Nanobody variants against a barstar domain protein

The site on this bacterial barstar (barnase inhibitor) domain-containing protein posed a mixed chemical problem. Its mostly helical surface set aromatic and aliphatic side chains among aspartates and glutamates, so a binder had to cover greasy patches while accommodating the negative charges beside them. Nothing here was measured; all structures and outcomes were computed predictions.

Target sequence: MATVQLAGDRITDWDSFHTESAQAFGFPDFYGRNMDAWVDCLSYLRDDEGMCRFKLKPKEVLTIEISHSADLHKRLPDLVEDVEFCCTAINDRCEDYGEPPVIELVWK

Starting nanobody sequence: QLQLVESGGGLVQAGGSMRLSCAASRNIDDFFIGWHRQAPGKQRELVAKIFLDLTAYADSVKGRFTISRDNTKNTVYLQMNSLKVEDTAVYYCAARESGSDETYWGQGTQVTVSS

In silico complex, binder last:
Amino acid sequence: MATVQLAGDRITDWDSFHTESAQAFGFPDFYGRNMDAWVDCLSYLRDDEGMCRFKLKPKEVLTIEISHSADLHKRLPDLVEDVEFCCTAINDRCEDYGEPPVIELVWK
Amino acid sequence: QLQLVESGGGLVQAGGSMRLSCAASRNIDDFFIGWHRQAPGKQRELVAKIFLDLTAYADSVKGRFTISRDNTKNTVYLQMNSLKVEDTAVYYCAARESGSDETYWGQGTQVTVSS
Repeated sequence: MATVQLAGDRITDWDSFHTESAQAFGFPDFYGRNMDAWVDCLSYLRDDEGMCRFKLKPKEVLTIEISHSADLHKRLPDLVEDVEFCCTAINDRCEDYGEPPVIELVWK
Repeated sequence: QLQLVESGGGLVQAGGSMRLSCAASRNIDDFFIGWHRQAPGKQRELVAKIFLDLTAYADSVKGRFTISRDNTKNTVYLQMNSLKVEDTAVYYCAARESGSDETYWGQGTQVTVSS
């Protein structure tokens, strides 16, 4: 079981979201700091040549816990919506390949 | 500035099909683009959303509606099949650039499904 935590109170804008994400997930130095790059980096969690520090076993799930989420939702509702959309879409892609969902997003 | 123009709405019998188009005034490659609808007396609701090659749908339209895009034409489509009377609404296209808080809306196109 793999879990990563993002502190919602450290996320004050899109720039800080990408900084916190890159640090928490261990994205490569060439991380493009946009949602295209975010999705790309998280699309290979079960692959041998992954784009982050997590390398999941088959059927293993990465739990992404975002704390202080009620305040984050109030301050940055579009960011919360985009993160939810991208996580859902990555999971749907897994199901298209006949694999179980790979990400569990938890708002704390 | 971004302008969005919806087209393709009209009257259709239940069980029929219709395709809506949303033409953008410039490149929308990095945008989250969605179709929303508002029936009389109801709140506006998200129907379908696309970002890059990723799509999501409201439960009420899954399997019947398909969102797609043609980046060479800066256009997003909503293919609506197996239409039901409850799909009757004004359909709006919305776009927001990734990393931005500004959402652009079209003026809407009426879809009326008759029994």

Residues were numbered sequentially along each chain, without an antibody numbering scheme. In the starting model, the binder's Phe32 in CDR1 and its Lys49, Phe51, Leu54 and Ala56 in CDR2 gathered around target Phe85. Binder Lys49 formed salt bridges with target Glu81 and Asp82, binder Asp53 with target Arg93, and binder Arg96, in CDR3, with target Asp78 and Asp82. Every change was made to the binder, always on the current lead, meaning the best design up to that point.

The first variant put arginine in place of Phe32, and predicted binding worsened. The phenyl ring had rested against target Met35, Asp82, Phe85 and Cys86. With arginine, the binder could not be placed reliably, so there were no new contacts to read. A charged group was probably a poor fit for this largely nonpolar spot, even with an aspartate nearby. The starting design remained the current lead.

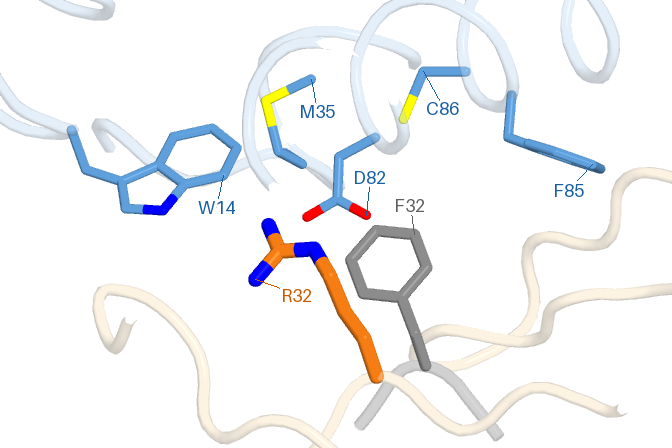
Arginine in place of binder Phe32, with the old side chain in gray, the new one in orange, and target residues including Met35, Asp82, Phe85 and Cys86 in blue. These views use one predicted model apiece and draw its polar contacts as dashes; the discussion ignores those that don't recur across predictions.

With asparagine in place of Lys49, the binder's modelled hold on the target stayed about the same. The shorter, neutral side chain still lay against target Phe85 but gave up the salt bridges to Glu81 and Asp82. Those bridges apparently added little overall, perhaps because pairing charges only just repaid the cost of removing their water. Lysine was kept.

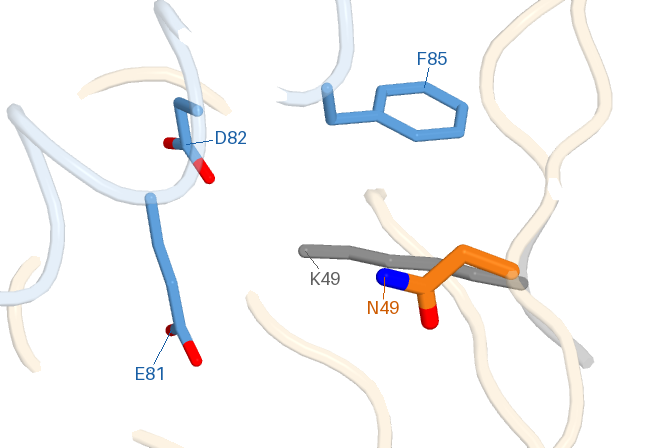
Asparagine in place of binder Lys49, beside target Glu81, Asp82 and Phe85.

With tryptophan in place of Gly99, computed affinity decreased relative to the current lead. This CDR3 glycine had only grazed target Trp14, and the variant gave no trustworthy arrangement of the complex. The loop may have had trouble accommodating a large, rigid indole, although no contacts were available to confirm it. The change was dropped.

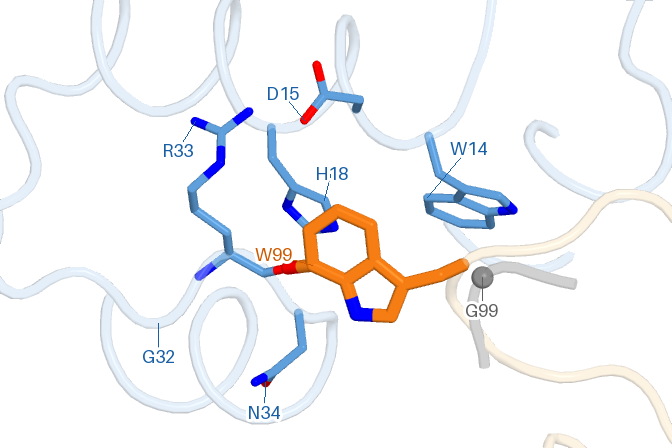
Tryptophan in place of binder Gly99, with target Trp14, His18, Arg33 and Asn34 among the residues drawn.

The variant with tyrosine in place of both Thr55 and Ser98 was expected to bind less tightly than the current lead. Thr55, in CDR2, had been at the edge of contact with target Phe85 and Asp92, and Ser98, in CDR3, had brushed target Met35. With the two rings added, the binding geometry became uncertain. Neither change could be blamed separately, and neither was retained.

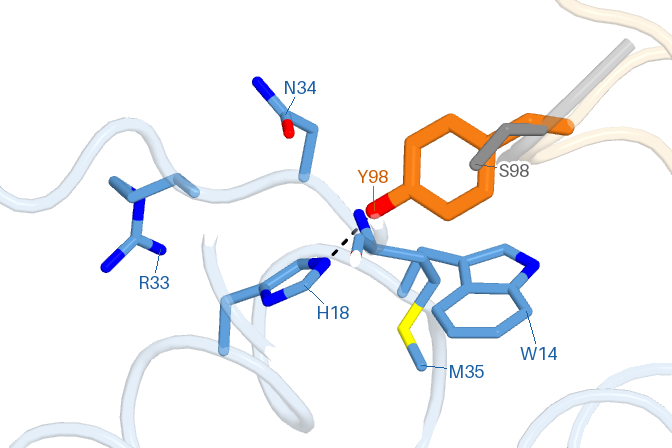
Tyrosine in place of binder Ser98, near target Trp14, Asn34 and Met35.

Arginine in place of Phe51, combined with aspartate in place of Gly99, had essentially no effect on predicted binding. Phe51 had lain across target Met35 and Phe85, while Gly99 had scarcely reached target Trp14. The variant's position on the target was unresolved, so contacts could not explain the even result, which was weak evidence that either charge was accommodated. Both changes were left behind.

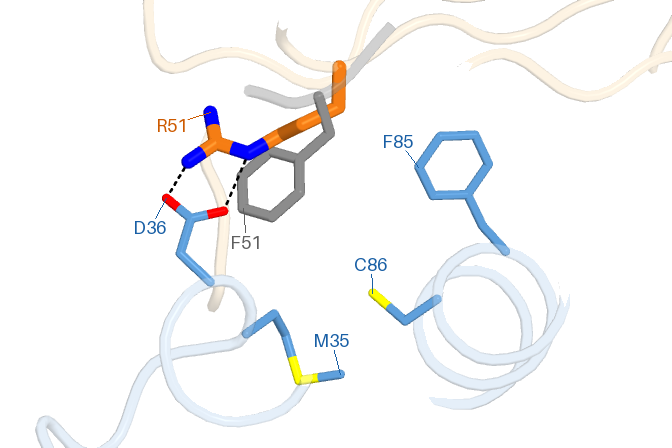
Arginine in place of binder Phe51, with target Met35, Asp36, Phe85 and Cys86.

Next came methionine in place of Phe51 together with isoleucine in place of Leu52, and modelled binding worsened. The ring of Phe51 had covered target Met35 and Phe85, and Leu52 had leaned on target Asp36. Both replacements kept this stretch of CDR2 hydrophobic, yet no dependable pose emerged. Shape may have mattered at one or both positions, but the cause could not be assigned, and the pair was set aside.

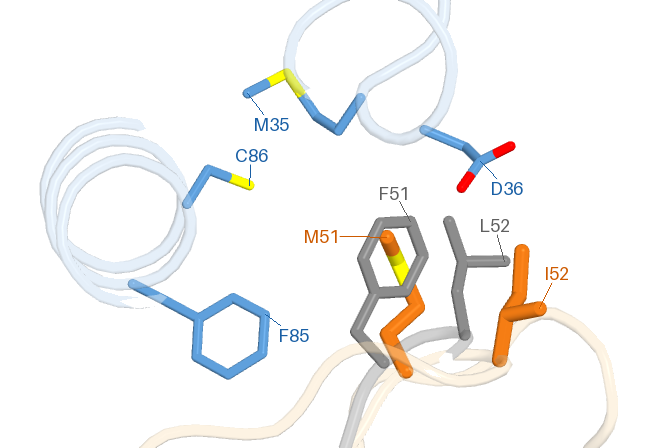
Methionine in place of binder Phe51 and isoleucine in place of binder Leu52, near target Met35, Asp36 and Phe85.

With isoleucine in place of Ala56, the binder's predicted hold on the target tightened greatly. Alanine's methyl group had reached only target Phe85, whereas isoleucine also met Thr88 and Ala89, a turn further along the helix. The larger branched side chain plausibly buried nonpolar surface that alanine had left uncovered. Binder Lys49 lost its salt bridge to target Asp82, consistent with the earlier sign that this bridge was dispensable. The variant became the current lead.

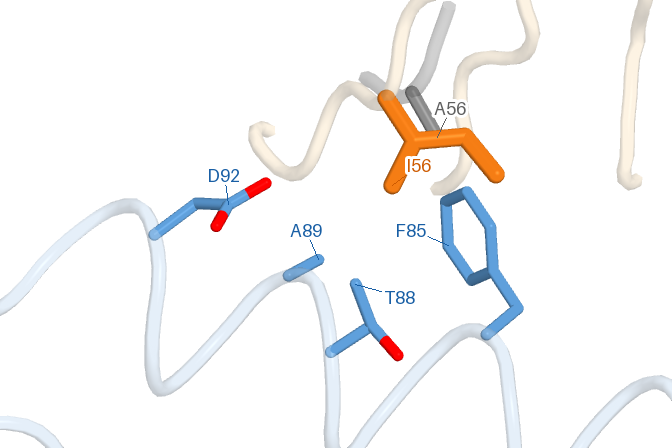
Isoleucine in place of binder Ala56, with target Phe85, Thr88, Ala89 and Asp92.

Computed affinity increased over that new lead with aspartate in place of Ser98. Where serine had hardly met target Met35, aspartate rested against it and formed a hydrogen bond to its backbone. A short carboxylate is well suited to accepting such a bond from a backbone amide, which may explain why an added negative charge helped on an acidic surface. Elsewhere, binder Phe32 recovered the contact with target Met35 seen in the starting model, and binder Asp101 came close to the similarly charged target Asp78. Asp98 was carried forward alongside Ile56.

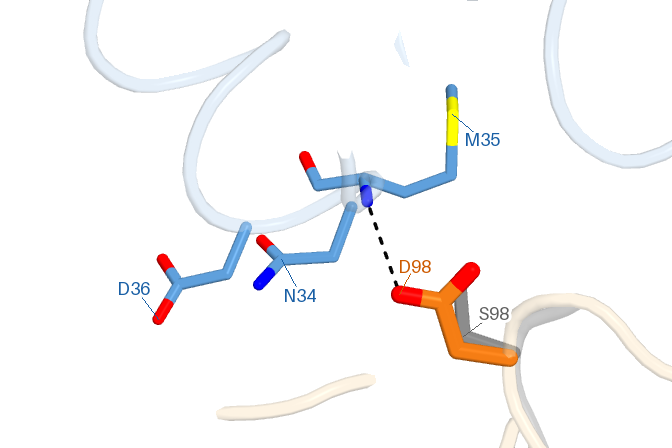
Aspartate in place of binder Ser98, beside target Asn34, Met35 and Asp36.

The variant with threonine in place of Leu52 and serine in place of Asp101 was expected to bind more tightly than the current lead. Threonine kept leucine's contact with target Asp36 while giving that acid a smaller, more polar neighbor. Serine, in CDR3, only skimmed target Trp14 and Asp78, and it removed the negative charge that had sat near the latter. Binder Phe32 also lost contact with target Cys86. Relief of repulsion was a plausible contributor, but the two changes were not tested apart, so neither could take the credit. Both entered the current lead.

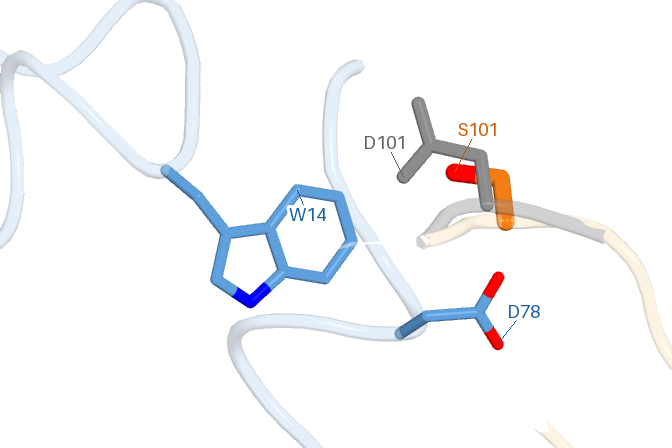
Serine in place of binder Asp101, with target Trp14 and Asp78.

Leucine in place of Phe32 was predicted to be unfavorable. Phenylalanine had touched target Met35, Asp82 and Phe85, and leucine kept the last two but no longer reached Met35. Being nonpolar was apparently not enough here, and the ring's length and flat face probably helped it span the methionine and the phenylalanine of the target. Phe32 stayed.

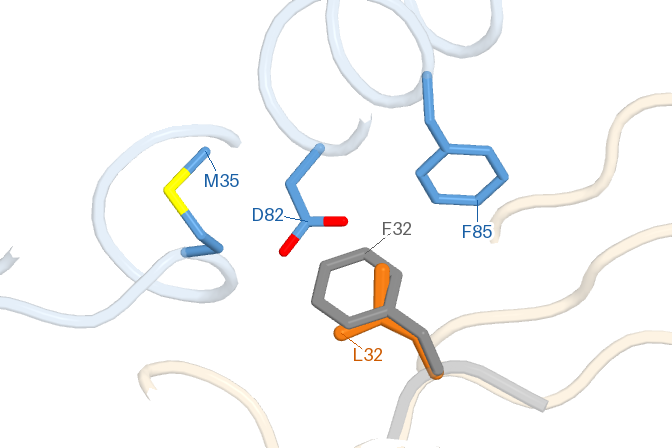
Leucine in place of binder Phe32, near target Met35, Asp82 and Phe85.

Asparagine in place of Phe32 was then paired with leucine in place of Gly99, and modelled binding held about level. Asparagine made no lasting contact where the ring had met target Met35, Asp82 and Phe85, but leucine settled against target Trp14, which glycine had only grazed. The binder also shifted on the target. Its Leu46 now met target Glu81 and Phe85, its Lys49 exchanged the Glu81 salt bridge and Phe85 contact for a contact with Asp82, and its Phe51 left target Asp36. The new contacts may have offset the lost ones, so this did not show that Phe32 could be spared on its own. The current lead was unchanged.

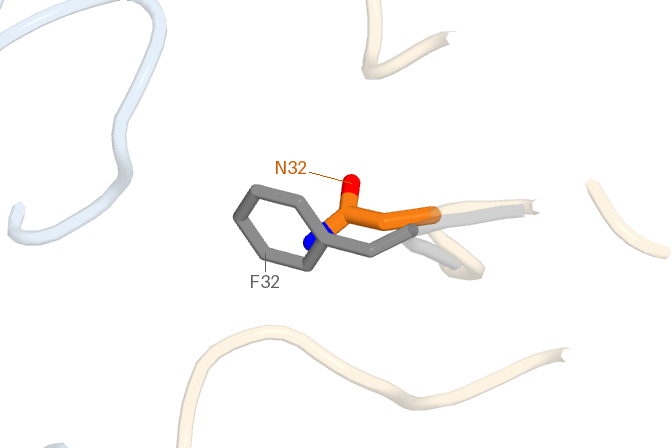
Asparagine in place of binder Phe32, with the old binder laid onto the new pose and no target residue near enough to be drawn.

With tyrosine in place of Asp98, the binder's computed hold on the target loosened sharply. Tyrosine lay against target Trp14 and Met35 and removed a negative charge from the vicinity of target Asp82, but the hydrogen bond to the Met35 backbone was gone. Binder Phe32 also lost target Met35, and binder Phe51 lost target Asp36. A new hydrogen bond from binder Thr52 to target Asp36, and salt bridges from binder Lys62 to target Asp92 and Glu95, did not make up the difference. The backbone bond and the packing around it seemed to be worth more than these additions, and aspartate was retained.

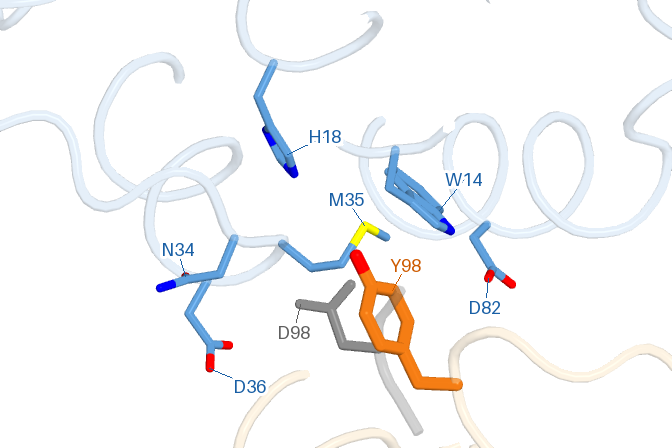
Tyrosine in place of binder Asp98, with target residues including Trp14, Met35, Asp36 and Asp82.

Predicted affinity decreased from that of the current lead with histidine in place of Phe32. The imidazole kept contact with target Asp82 but gave up Met35 and Phe85, and binder Ile56 came away from target Ala89. A smaller, more polar ring was presumably a poorer partner for the two greasy side chains that phenylalanine had covered. The change was discarded.

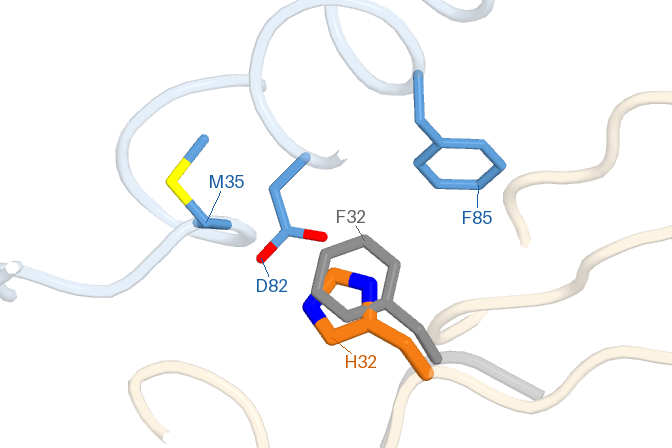
Histidine in place of binder Phe32, with target Met35, Asp82 and Phe85.

The variant with leucine in place of Ile56 was expected to bind about as well as the current lead. Leucine, of the same size but branched further from the backbone, preserved the contacts with target Phe85 and Thr88 and lost the one with Ala89. That last contact therefore appeared to matter little. With no gain from the change, isoleucine remained.

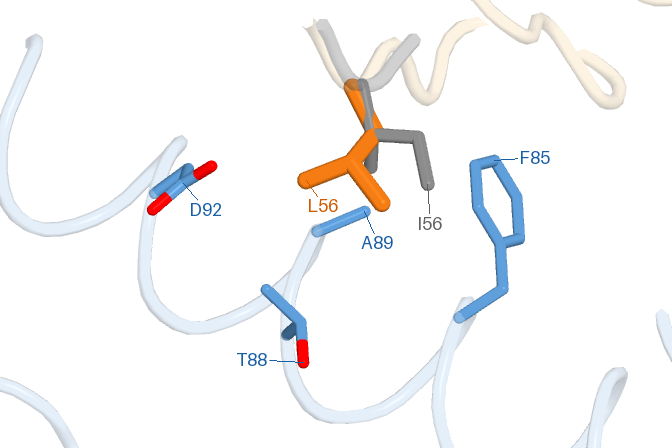
Leucine in place of binder Ile56, near target Phe85, Thr88, Ala89 and Asp92.

Valine in place of Ile56 had no appreciable effect on computed binding. Although a carbon shorter, it too reached target Phe85 and Thr88 while missing Ala89. Isoleucine, leucine and valine all met Thr88 and alanine did not, which suggested that the benefit came from an aliphatic group large enough to extend beyond Phe85, with exact shape secondary. Isoleucine was again kept.

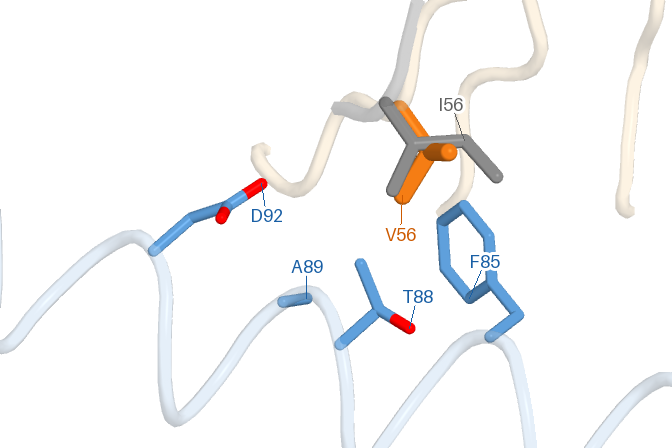
Valine in place of binder Ile56, with target Phe85, Thr88, Ala89 and Asp92.

When methionine was put in place of Asp98, predicted binding became much worse. Aspartate had both touched target Met35 and bonded to its backbone, whereas the methionine variant yielded no credible placement. A thioether is a poor hydrogen bond acceptor, so loss of that anchor was a likely cause, though there were no new contacts to check. The change was not adopted.

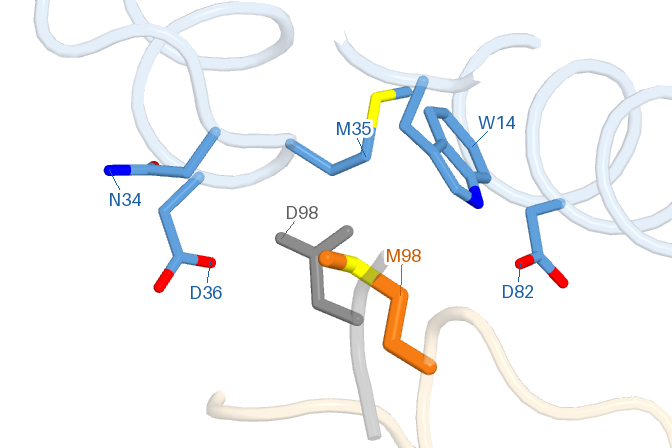
Methionine in place of binder Asp98, near target Trp14, Asn34, Met35, Asp36 and Asp82.

With leucine in place of Asp98 and isoleucine in place of Ser100, the binder's modelled hold on the target loosened greatly. Ser100 had made only glancing contact with target Trp14 and Asp78, and leucine's side chain could not reproduce aspartate's bond to the target Met35 backbone. The complex was too uncertain to inspect. The result agreed with the other replacements of Asp98, although the share due to Ile100 was unknown. Neither change was kept.

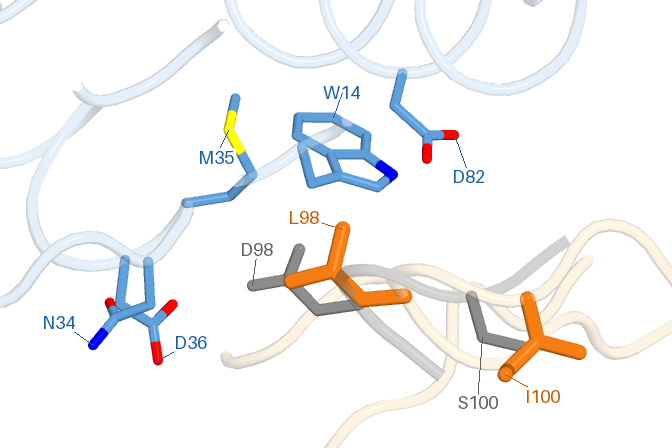
Leucine in place of binder Asp98 and isoleucine in place of binder Ser100, with target residues including Trp14, Met35 and Asp82.

The best design overall carried threonine in place of Leu52, isoleucine in place of Ala56, aspartate in place of Ser98 and serine in place of Asp101. It was predicted to bind far better than the starting nanobody, and its interface was modelled with confidence.

Final nanobody sequence: QLQLVESGGGLVQAGGSMRLSCAASRNIDDFFIGWHRQAPGKQRELVAKIFTDLTIYADSVKGRFTISRDNTKNTVYLQMNSLKVEDTAVYYCAAREDGSSETYWGQGTQVTVSS

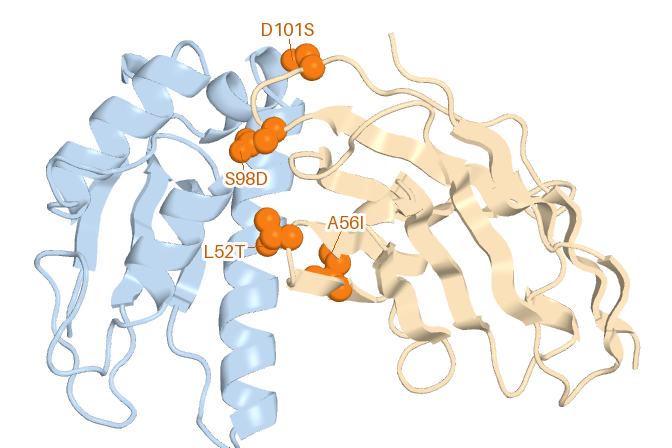
The whole final complex, with the target in pale blue, the binder in pale orange, and the side chains that differ from the start as orange spheres.

Taken together, the predictions favored a binder that surrounded target Phe85 with nonpolar side chains. Binder Phe32 and Phe51 each spanned target Met35 and Phe85, and binder Leu54 covered target Val39, Phe85 and Ala89, although it was never varied. Binder position 56 called for a branched aliphatic residue, with isoleucine, leucine and valine serving about equally.

Among polar contacts, the predictions most clearly favored aspartate at binder position 98, bonded to the target Met35 backbone despite the nearby charge of target Asp82. Small polar residues at binder positions 52 and 101 were favored as a pair. Binder Arg96 kept its salt bridges to target Asp78 and Asp82 but went untested, while those of binder Lys49 appeared optional. The changes to avoid, on these predictions, were tyrosine or nonpolar residues at binder position 98, arginine, leucine or histidine at 32, tryptophan at 99, and methionine at 51 combined with isoleucine at 52.